Target, a ferredoxin from Actinomycetes: MPYVIAGPCIDVMDKSCIEECPVDCIYEGERKLYINAKECIDCGACEPVCPVEAISQDRRVAEEEEGHVDDNRHFFTETLPGRDEPLGTPGGAHKTGPIGVDTPFVSGL

Starting design, a 75-residue minibinder: SKLREVERMLREVEREMQRNLREVERMWREVQRSMPMESREEMKHEIKERFKPILMYLKEIRDRLEEMRDALERQ

Backbone model:
Amino acid sequence: MPYVIAGPCIDVMDKSCIEECPVDCIYEGERKLYINAKECIDCGACEPVCPVEAISQDRRVAEEEEGHVDDNRHFFTETLPGRDEPLGTPGGAHKTGPIGVDTPFVSGL
Amino acid sequence: SKLREVERMLREVEREMQRNLREVERMWREVQRSMPMESREEMKHEIKERFKPILMYLKEIRDRLEEMRDALERQ
Repeated sequence: MPYVIAGPCIDVMDKSCIEECPVDCIYEGERKLYINAKECIDCGACEPVCPVEAISQDRRVAEEEEGHVDDNRHFFTETLPGRDEPLGTPGGAHKTGPIGVDTPFVSGL
Repeated sequence: SKLREVERMLREVEREMQRNLREVERMWREVQRSMPMESREEMKHEIKERFKPILMYLKEIRDRLEEMRDALERQ
């Protein structure tokens, strides 16, 4: 039951959630933040600090935001624009620094 | 029963996970109270790195136990 960051994050990127994540599983794209579901420990600490309420458990995502559930996963499992291979499970956002690119899905929104 | 034993183990793992999360929060509060602003982010990060191995280990155990519980419930 991992957490997911949905559309309200786009072009806001407040980043309070990054500070609250004890395992550093929240990664920085260009317009949106993304949670690595395999690294997420389901603690929920990120959800209440988001000022635009963009974060929820994956099965509680609003119907109109459901595309973000798969897209948060695709951020890590598919090769992003400008890169040579998928991010996978890097083991922490501080190790990668900002990724600086979004999925095609988010870029088209 | 095996299902009840797995559920007991899940509760124990969850309690241990919450204990570690509370300790992280306590240490983060200590950093906020006692350190200059320019040092706070690096120290909070060092605390994350200290606890991340045990938290990720507990997650792995929880995931395996959840798989066992689900398999037993299908029986």

The site on the target is made mostly of loops. It combines nonpolar side chains (Pro22, Val23, Ile41), exposed backbone and several acidic residues (Glu19, Glu20, Asp24, Glu39, Asp42). The starting binder meets it with Leu21 and Trp28 of helix 1 and with one face of helix 2, from Glu41 to Arg62. All structures here are computed rather than measured, so every effect on binding is a prediction. Each variant is made from, and compared with, the best design so far, called the parent sequence.

Variant 1 changes Glu49 to Asn and Met56 to Tyr, and predicted binding is essentially unchanged. Both positions lie in helix 2. Glu49 sits near the like-charged target Asp24, whereas Asn49 makes no lasting contact. Tyr56 keeps the methionine's packing against target Val23 and Glu39, reaches Ile41 and hydrogen bonds to the Glu39 backbone. Elsewhere, binder Lys44 gains a hydrogen bond to the backbone of target Glu19, but Trp28 leaves target Glu20 and Leu55 leaves target Val23. The gains and losses may cancel, and neither edit is kept.

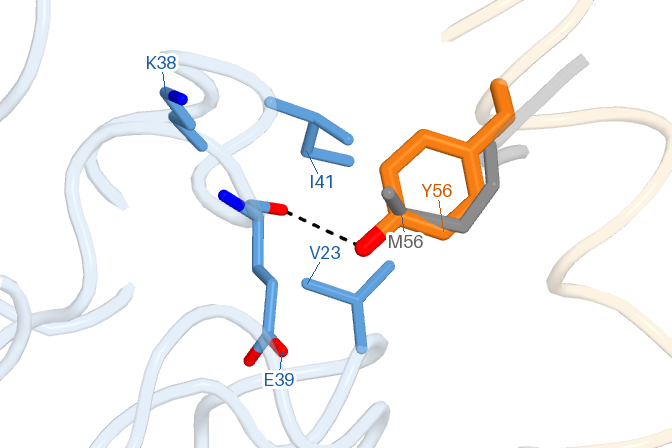
Met56 to Tyr beside target Val23, Lys38, Glu39 and Ile41, with the old side chain in gray, the new one in orange and target residues in blue. Here and below, any dashes link polar atoms that lie close in one sampled model; only those that persist from model to model count as bonds in the text.

In variant 2, Glu49 to Gln is predicted to be harmless but of no clear benefit. The neutral amide removes the like-charge pairing with target Asp24 without forming a stable contact of its own, and binder Lys52 adds a hydrogen bond to the backbone of target Val23. Together with the Asn49 result, this suggests that the repulsion costs little. The parent sequence keeps Glu49.

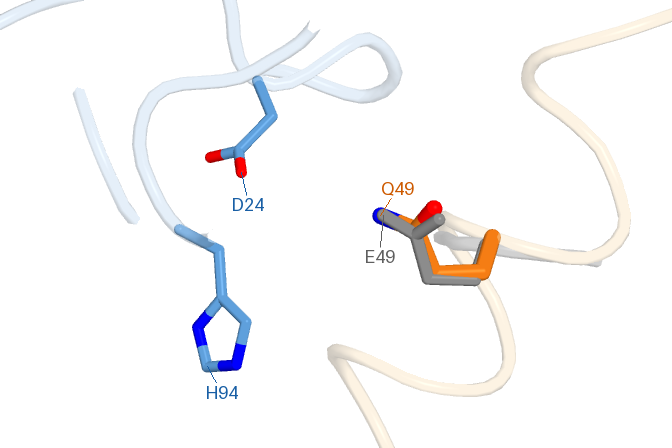
Glu49 to Gln, with target Asp24 and His94.

Variant 3 combines Leu21 to Tyr with Lys52 to Leu, and computed binding goes down sharply. In the parent sequence, Leu21 rests on target Pro22, while Lys52 lies against target Val23 and hydrogen bonds to the Gly91 backbone. The variant cannot be placed reliably on the target, so its contacts are unknown. Leucine cannot supply that hydrogen bond, and tyrosine may crowd the proline, but either edit could be responsible. Both are dropped.

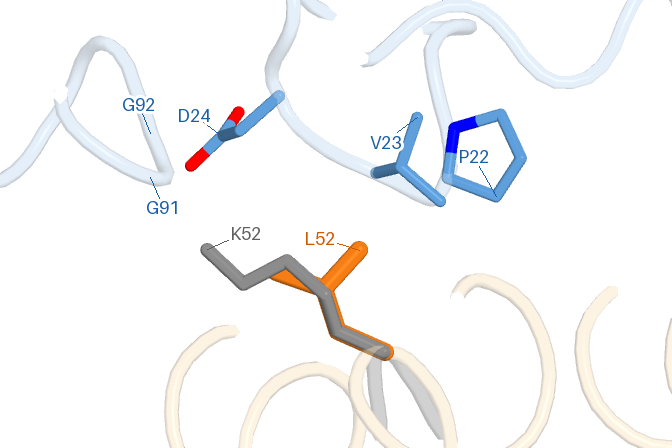
Lys52 to Leu, overlaid on the parent pose, with target Pro22, Val23, Asp24, Gly91 and Gly92.

Variant 4, Gln32 to Glu with Leu55 to Phe, is expected to enhance affinity. Position 32 in helix 1 has no persistent target contact before or after the edit. Phe55 in helix 2 covers target Val23 and Ile41, as the leucine does, and new packing appears between binder Met17 and target Ile41, binder Leu21 and target Cys43, and binder Lys59 and target Lys38. The larger ring plausibly fits this nonpolar patch better, although its effect is not separated from that of Glu32. Both edits enter the parent sequence.

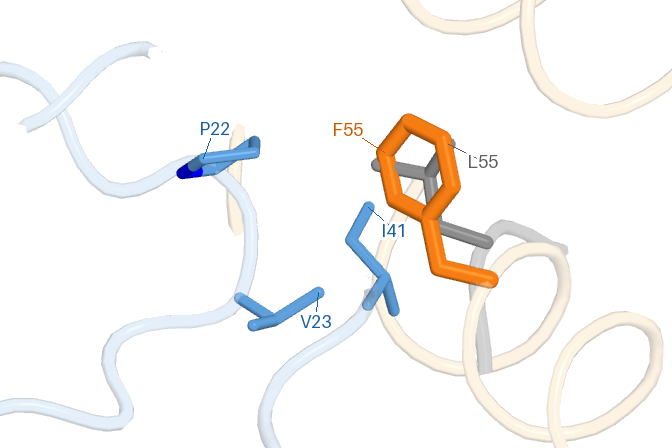
Leu55 to Phe, with target Pro22, Val23 and Ile41.

Met17 to Trp, the single edit in variant 5, is expected to hurt binding severely. The flexible methionine in helix 1 lies against target Ile41, and with tryptophan there the model finds no dependable binding arrangement. A rigid indole may be too large for the space beside Ile41, which binder Phe55 also contacts. Met17 stays.

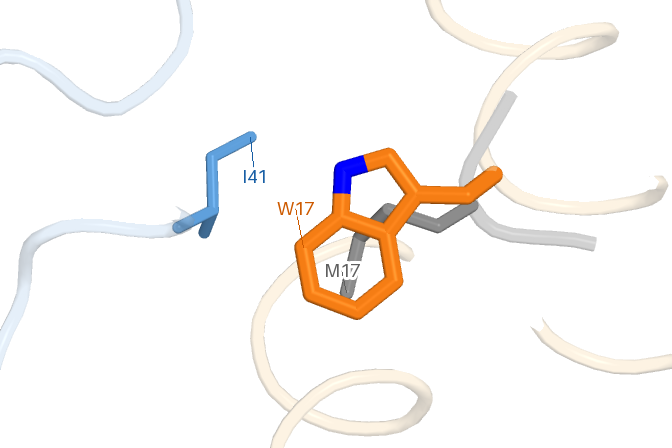
Met17 to Trp, with target Ile41.

Variant 6 changes Lys48 to Phe, and predicted binding is greatly reduced. From helix 2, Lys48 donates hydrogen bonds to the backbone of target Ile18 and Cys21 and lies along Pro22. Phenylalanine could offer nonpolar packing but has no side-chain donor for backbone carbonyls, which may be why no convincing complex emerges. The edit is discarded.

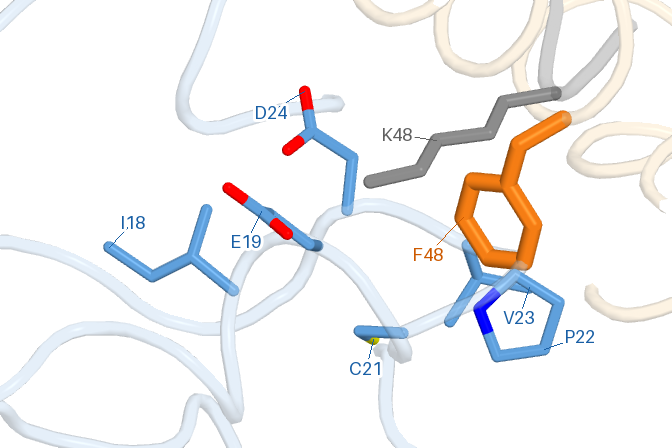
Lys48 to Phe, overlaid on the parent pose, with target Ile18, Glu19 and Cys21 through Asp24.

In variant 7, Trp28 to Phe is predicted to be helpful. The tryptophan in helix 1 spans target Glu20 and Pro22, while the smaller ring touches only Glu20. Two salt bridges form, from binder Arg29 to target Glu20 and from binder Lys44 to target Glu19. Against this, binder Glu32 comes near the like-charged Glu20, and binder Met56 and Lys59 lose contact with target Glu39. The compact ring may let the binder settle toward the acidic pair while preserving some packing. Phe28 is carried forward.

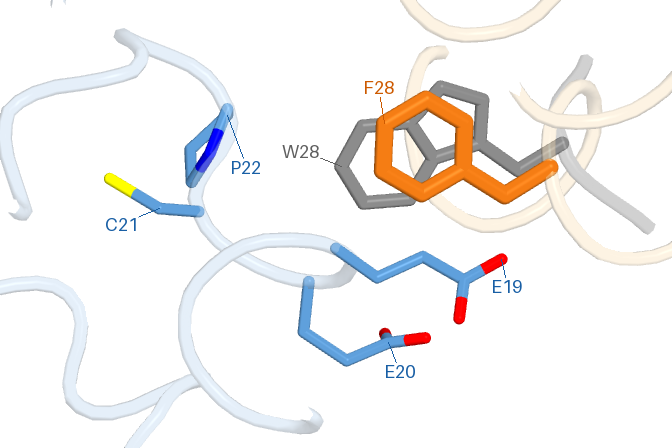
Trp28 to Phe, with target Glu19, Glu20, Cys21 and Pro22.

Variant 8 pairs Leu21 to Ile with Phe28 to Asn and is expected to reduce affinity substantially. Ile21 keeps the contact with target Cys43 but loses Pro22, and Asn28 gives up the ring's packing against target Glu20. The binder shifts, and the Arg29 bridge to target Glu20 and the Lys44 bridge to target Glu19 disappear. Helix 1 packing seems to help align these charges, though the two edits cannot be weighed separately. Neither is retained.

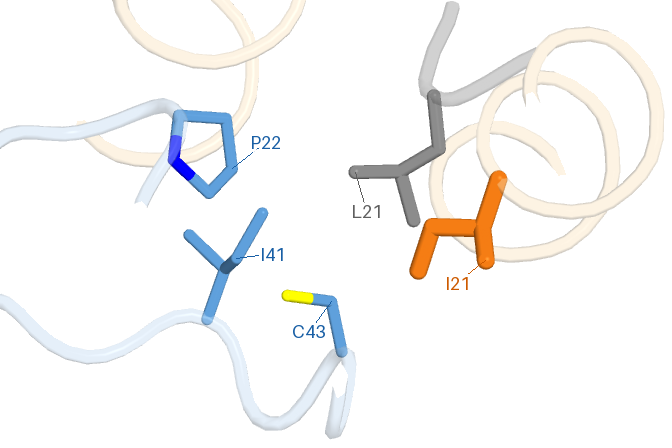
Leu21 to Ile, with target Pro22, Ile41 and Cys43.

With Lys44 to Glu in variant 9, computed binding goes down steeply. Lys44 in helix 2 pairs with both Glu19 and Glu20 of the target, whereas glutamate holds neither and is presumably repelled. The loss spreads to helix 1, where Phe28 and Arg29 both release target Glu20. Renewed packing of binder Met56 against target Glu39 does not compensate, and the parent sequence keeps its lysine.

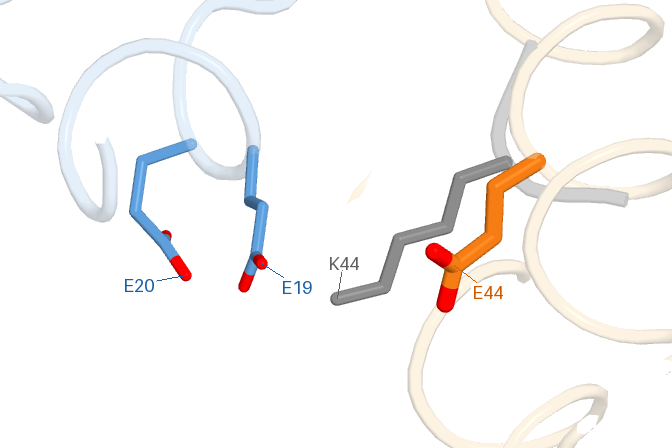
Lys44 to Glu, with target Glu19 and Glu20.

Variant 10 carries Phe28 to Tyr and Lys48 to Met, a combination predicted to be very harmful. Met48 still touches target Pro22 but lacks the lysine's hydrogen bonds, which in this parent sequence reach the backbone of target Ile18, Glu19 and Cys21. The binder moves, Tyr28 makes no sustained contact, Leu21 leaves target Pro22, and Arg29 loses target Glu20. A side chain of similar shape may not substitute for the lysine's charged tip, but the added hydroxyl at position 28 could also contribute. Both edits are set aside.

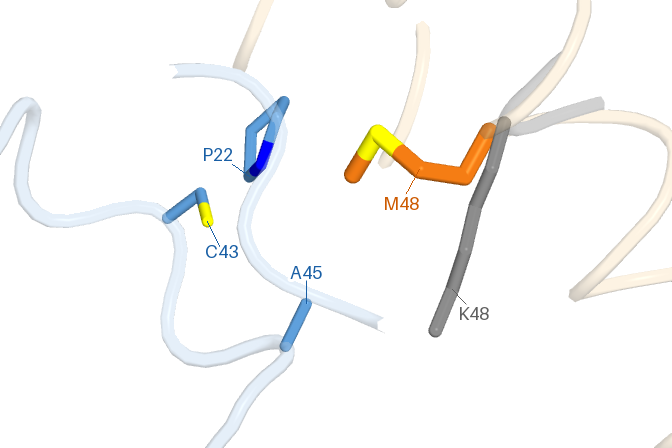
Lys48 to Met, with the parent binder overlaid on the variant's pose beside target Pro22, Cys43 and Ala45.

Variant 11 changes Lys59 to Phe and Arg62 to Tyr, and predicted binding is much reduced. In the parent sequence these helix 2 residues hydrogen bond to the backbone of target Cys40 and Ile41, respectively, and Arg62 also forms a salt bridge with Asp42. The variant has no trustworthy modeled placement. Two aromatic rings probably cannot replace flexible, positive donors along this acidic loop, and the edits are not adopted.

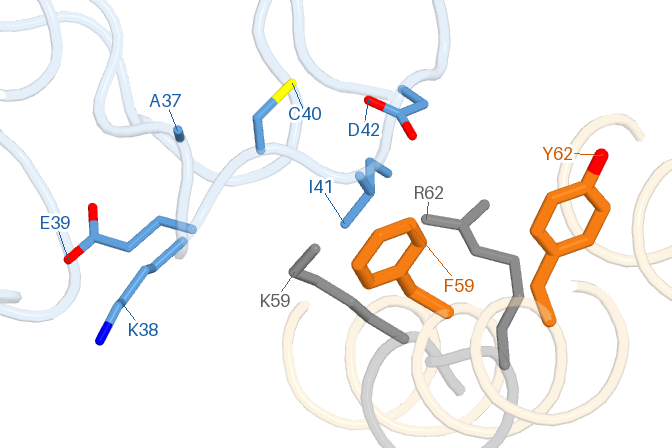
Lys59 to Phe and Arg62 to Tyr, with the target loop from Ala37 to Asp42.

Variant 12, Arg40 to Trp with Glu41 to Ser, is expected to help. Neither helix 2 position contacts the target consistently in the parent sequence, and the new side chains only graze target Glu19, so the contacts do not explain the gain. Removing a negative charge near an acidic surface could contribute, but a positive charge is removed along with it. Both edits join the parent sequence.

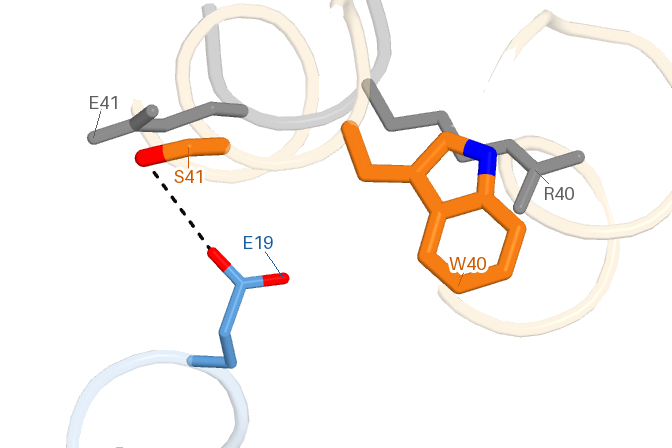
Arg40 to Trp and Glu41 to Ser, with target Glu19.

Ile47 to Val, in variant 13, leaves computed binding about the same. Neither side chain engages the target from this helix 2 position, so shortening it by one carbon apparently matters little to the interface. Ile47 remains.

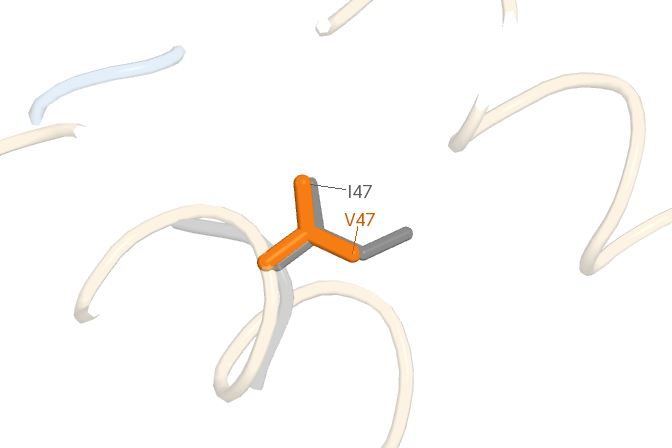
Ile47 to Val, with no target residue near enough to be drawn.

Variant 14 makes the Lys48 to Phe edit in the current parent sequence, where it is expected to reduce affinity greatly. The hydrogen bonds to the backbone of target Ile18, Glu19 and Cys21 are no longer possible and, as in variant 6, the binder finds no reliable position. The edits gained since then at positions 28, 40 and 41 do not appear to make the lysine dispensable, and it stays.

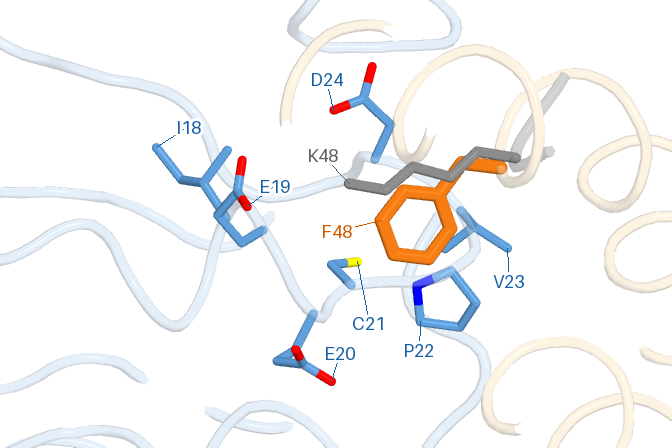
Lys48 to Phe, overlaid on the parent pose, with target Ile18 through Asp24.

In variant 15, Lys52 to Leu and Arg62 to Gln are together predicted to be strongly harmful. Leu52 lies against target Val23 and Glu39 but cannot hydrogen bond to Gly91, and Gln62 keeps neither the bond to the target Ile41 backbone nor the salt bridge with Asp42. The binder repositions: Leu21 trades target Pro22 for Asp42, Phe28 trades target Glu20 for Cys43, and Arg29 loses its salt bridge. Both variants containing Leu52 fare poorly, which suggests that the lysine matters, although neither isolates it. The parent sequence is retained.

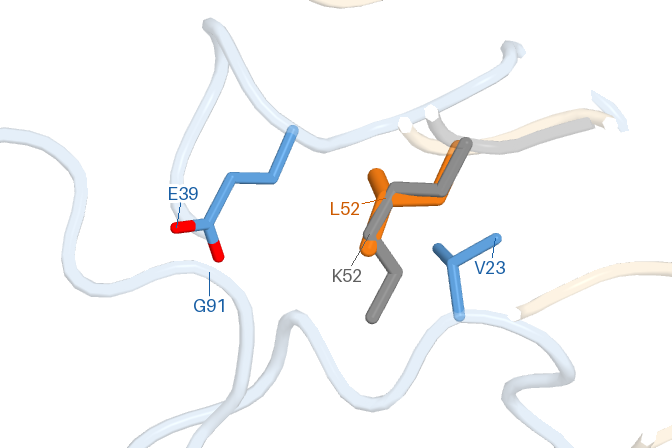
Lys52 to Leu, with the parent binder overlaid on the variant's pose beside target Val23, Glu39 and Gly91.

Variant 16 combines Phe55 to Val with Lys59 to Trp, and computed binding goes down by a wide margin. Phe55 covers target Pro22, Val23 and Ile41, whereas the short valine only brushes the latter two. Trp59 keeps contact with target Ile41 but loses the hydrogen bond to the Cys40 backbone, and binder Arg62 loses its own bond to the Ile41 backbone. Thinner packing and the missing hydrogen bonds may both contribute, despite a new contact between binder Leu21 and target Ile41. Neither edit is kept.

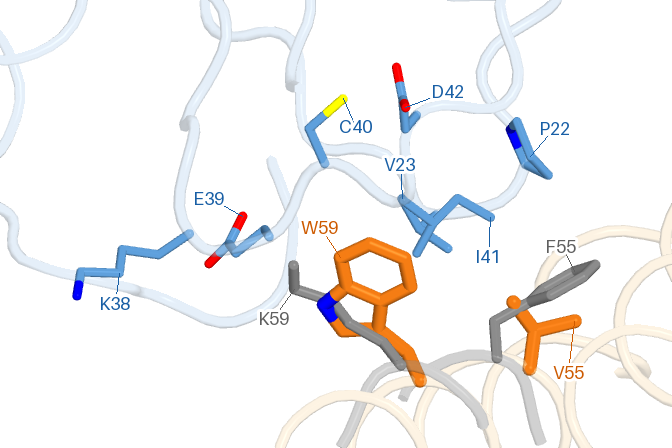
Phe55 to Val and Lys59 to Trp, with target Pro22, Val23 and Lys38 through Asp42.

The best design overall is variant 12, which differs from the start by Trp28 to Phe, Gln32 to Glu, Arg40 to Trp, Glu41 to Ser and Leu55 to Phe. Its predicted binding is much improved over the starting design, and its interface is modeled with confidence.

Final sequence: SKLREVERMLREVEREMQRNLREVERMFREVERSMPMESWSEMKHEIKERFKPIFMYLKEIRDRLEEMRDALERQ

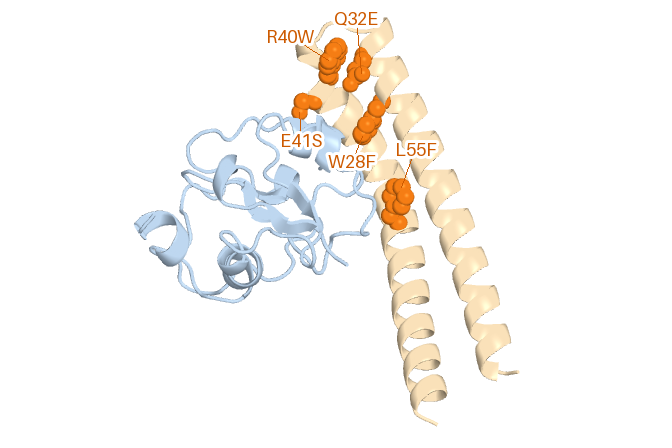
The whole final complex, with the target in pale blue, the binder in pale orange and side chains that differ from the start as orange spheres.

For this target, the predictions favor a binder that surrounds a small nonpolar center with long, positively charged side chains. At the center, a large hydrophobic residue such as Phe55 covers target Pro22, Val23 and Ile41, supported by Leu21 against target Pro22 and Cys43 and by Met56 against target Val23. Beside target Glu20, position 28 does best with phenylalanine among the residues tried. Around these, Lys44 and Arg29 engage the target's Glu19 and Glu20 pair, and Lys48 donates hydrogen bonds to the backbone of target Ile18, Glu19 and Cys21. Lys52 reaches the backbone of target Gly91, while Lys59 and Arg62 hold the target loop from Cys40 to Asp42. Single edits support the importance of Lys44 and Lys48, whereas the evidence for positions 21, 52, 55, 59 and 62 comes from paired edits.

The predictions disfavor a negative charge at position 44, tryptophan at position 17 and, less certainly, a small side chain at position 55 or a polar group at position 28. Neutralizing Glu49 or trimming Ile47 offers no clear predicted gain. Most consistently, the predictions disfavor exchanging the backbone-binding lysines and arginine for hydrophobic or aromatic residues, even where the replacement still packs against the target.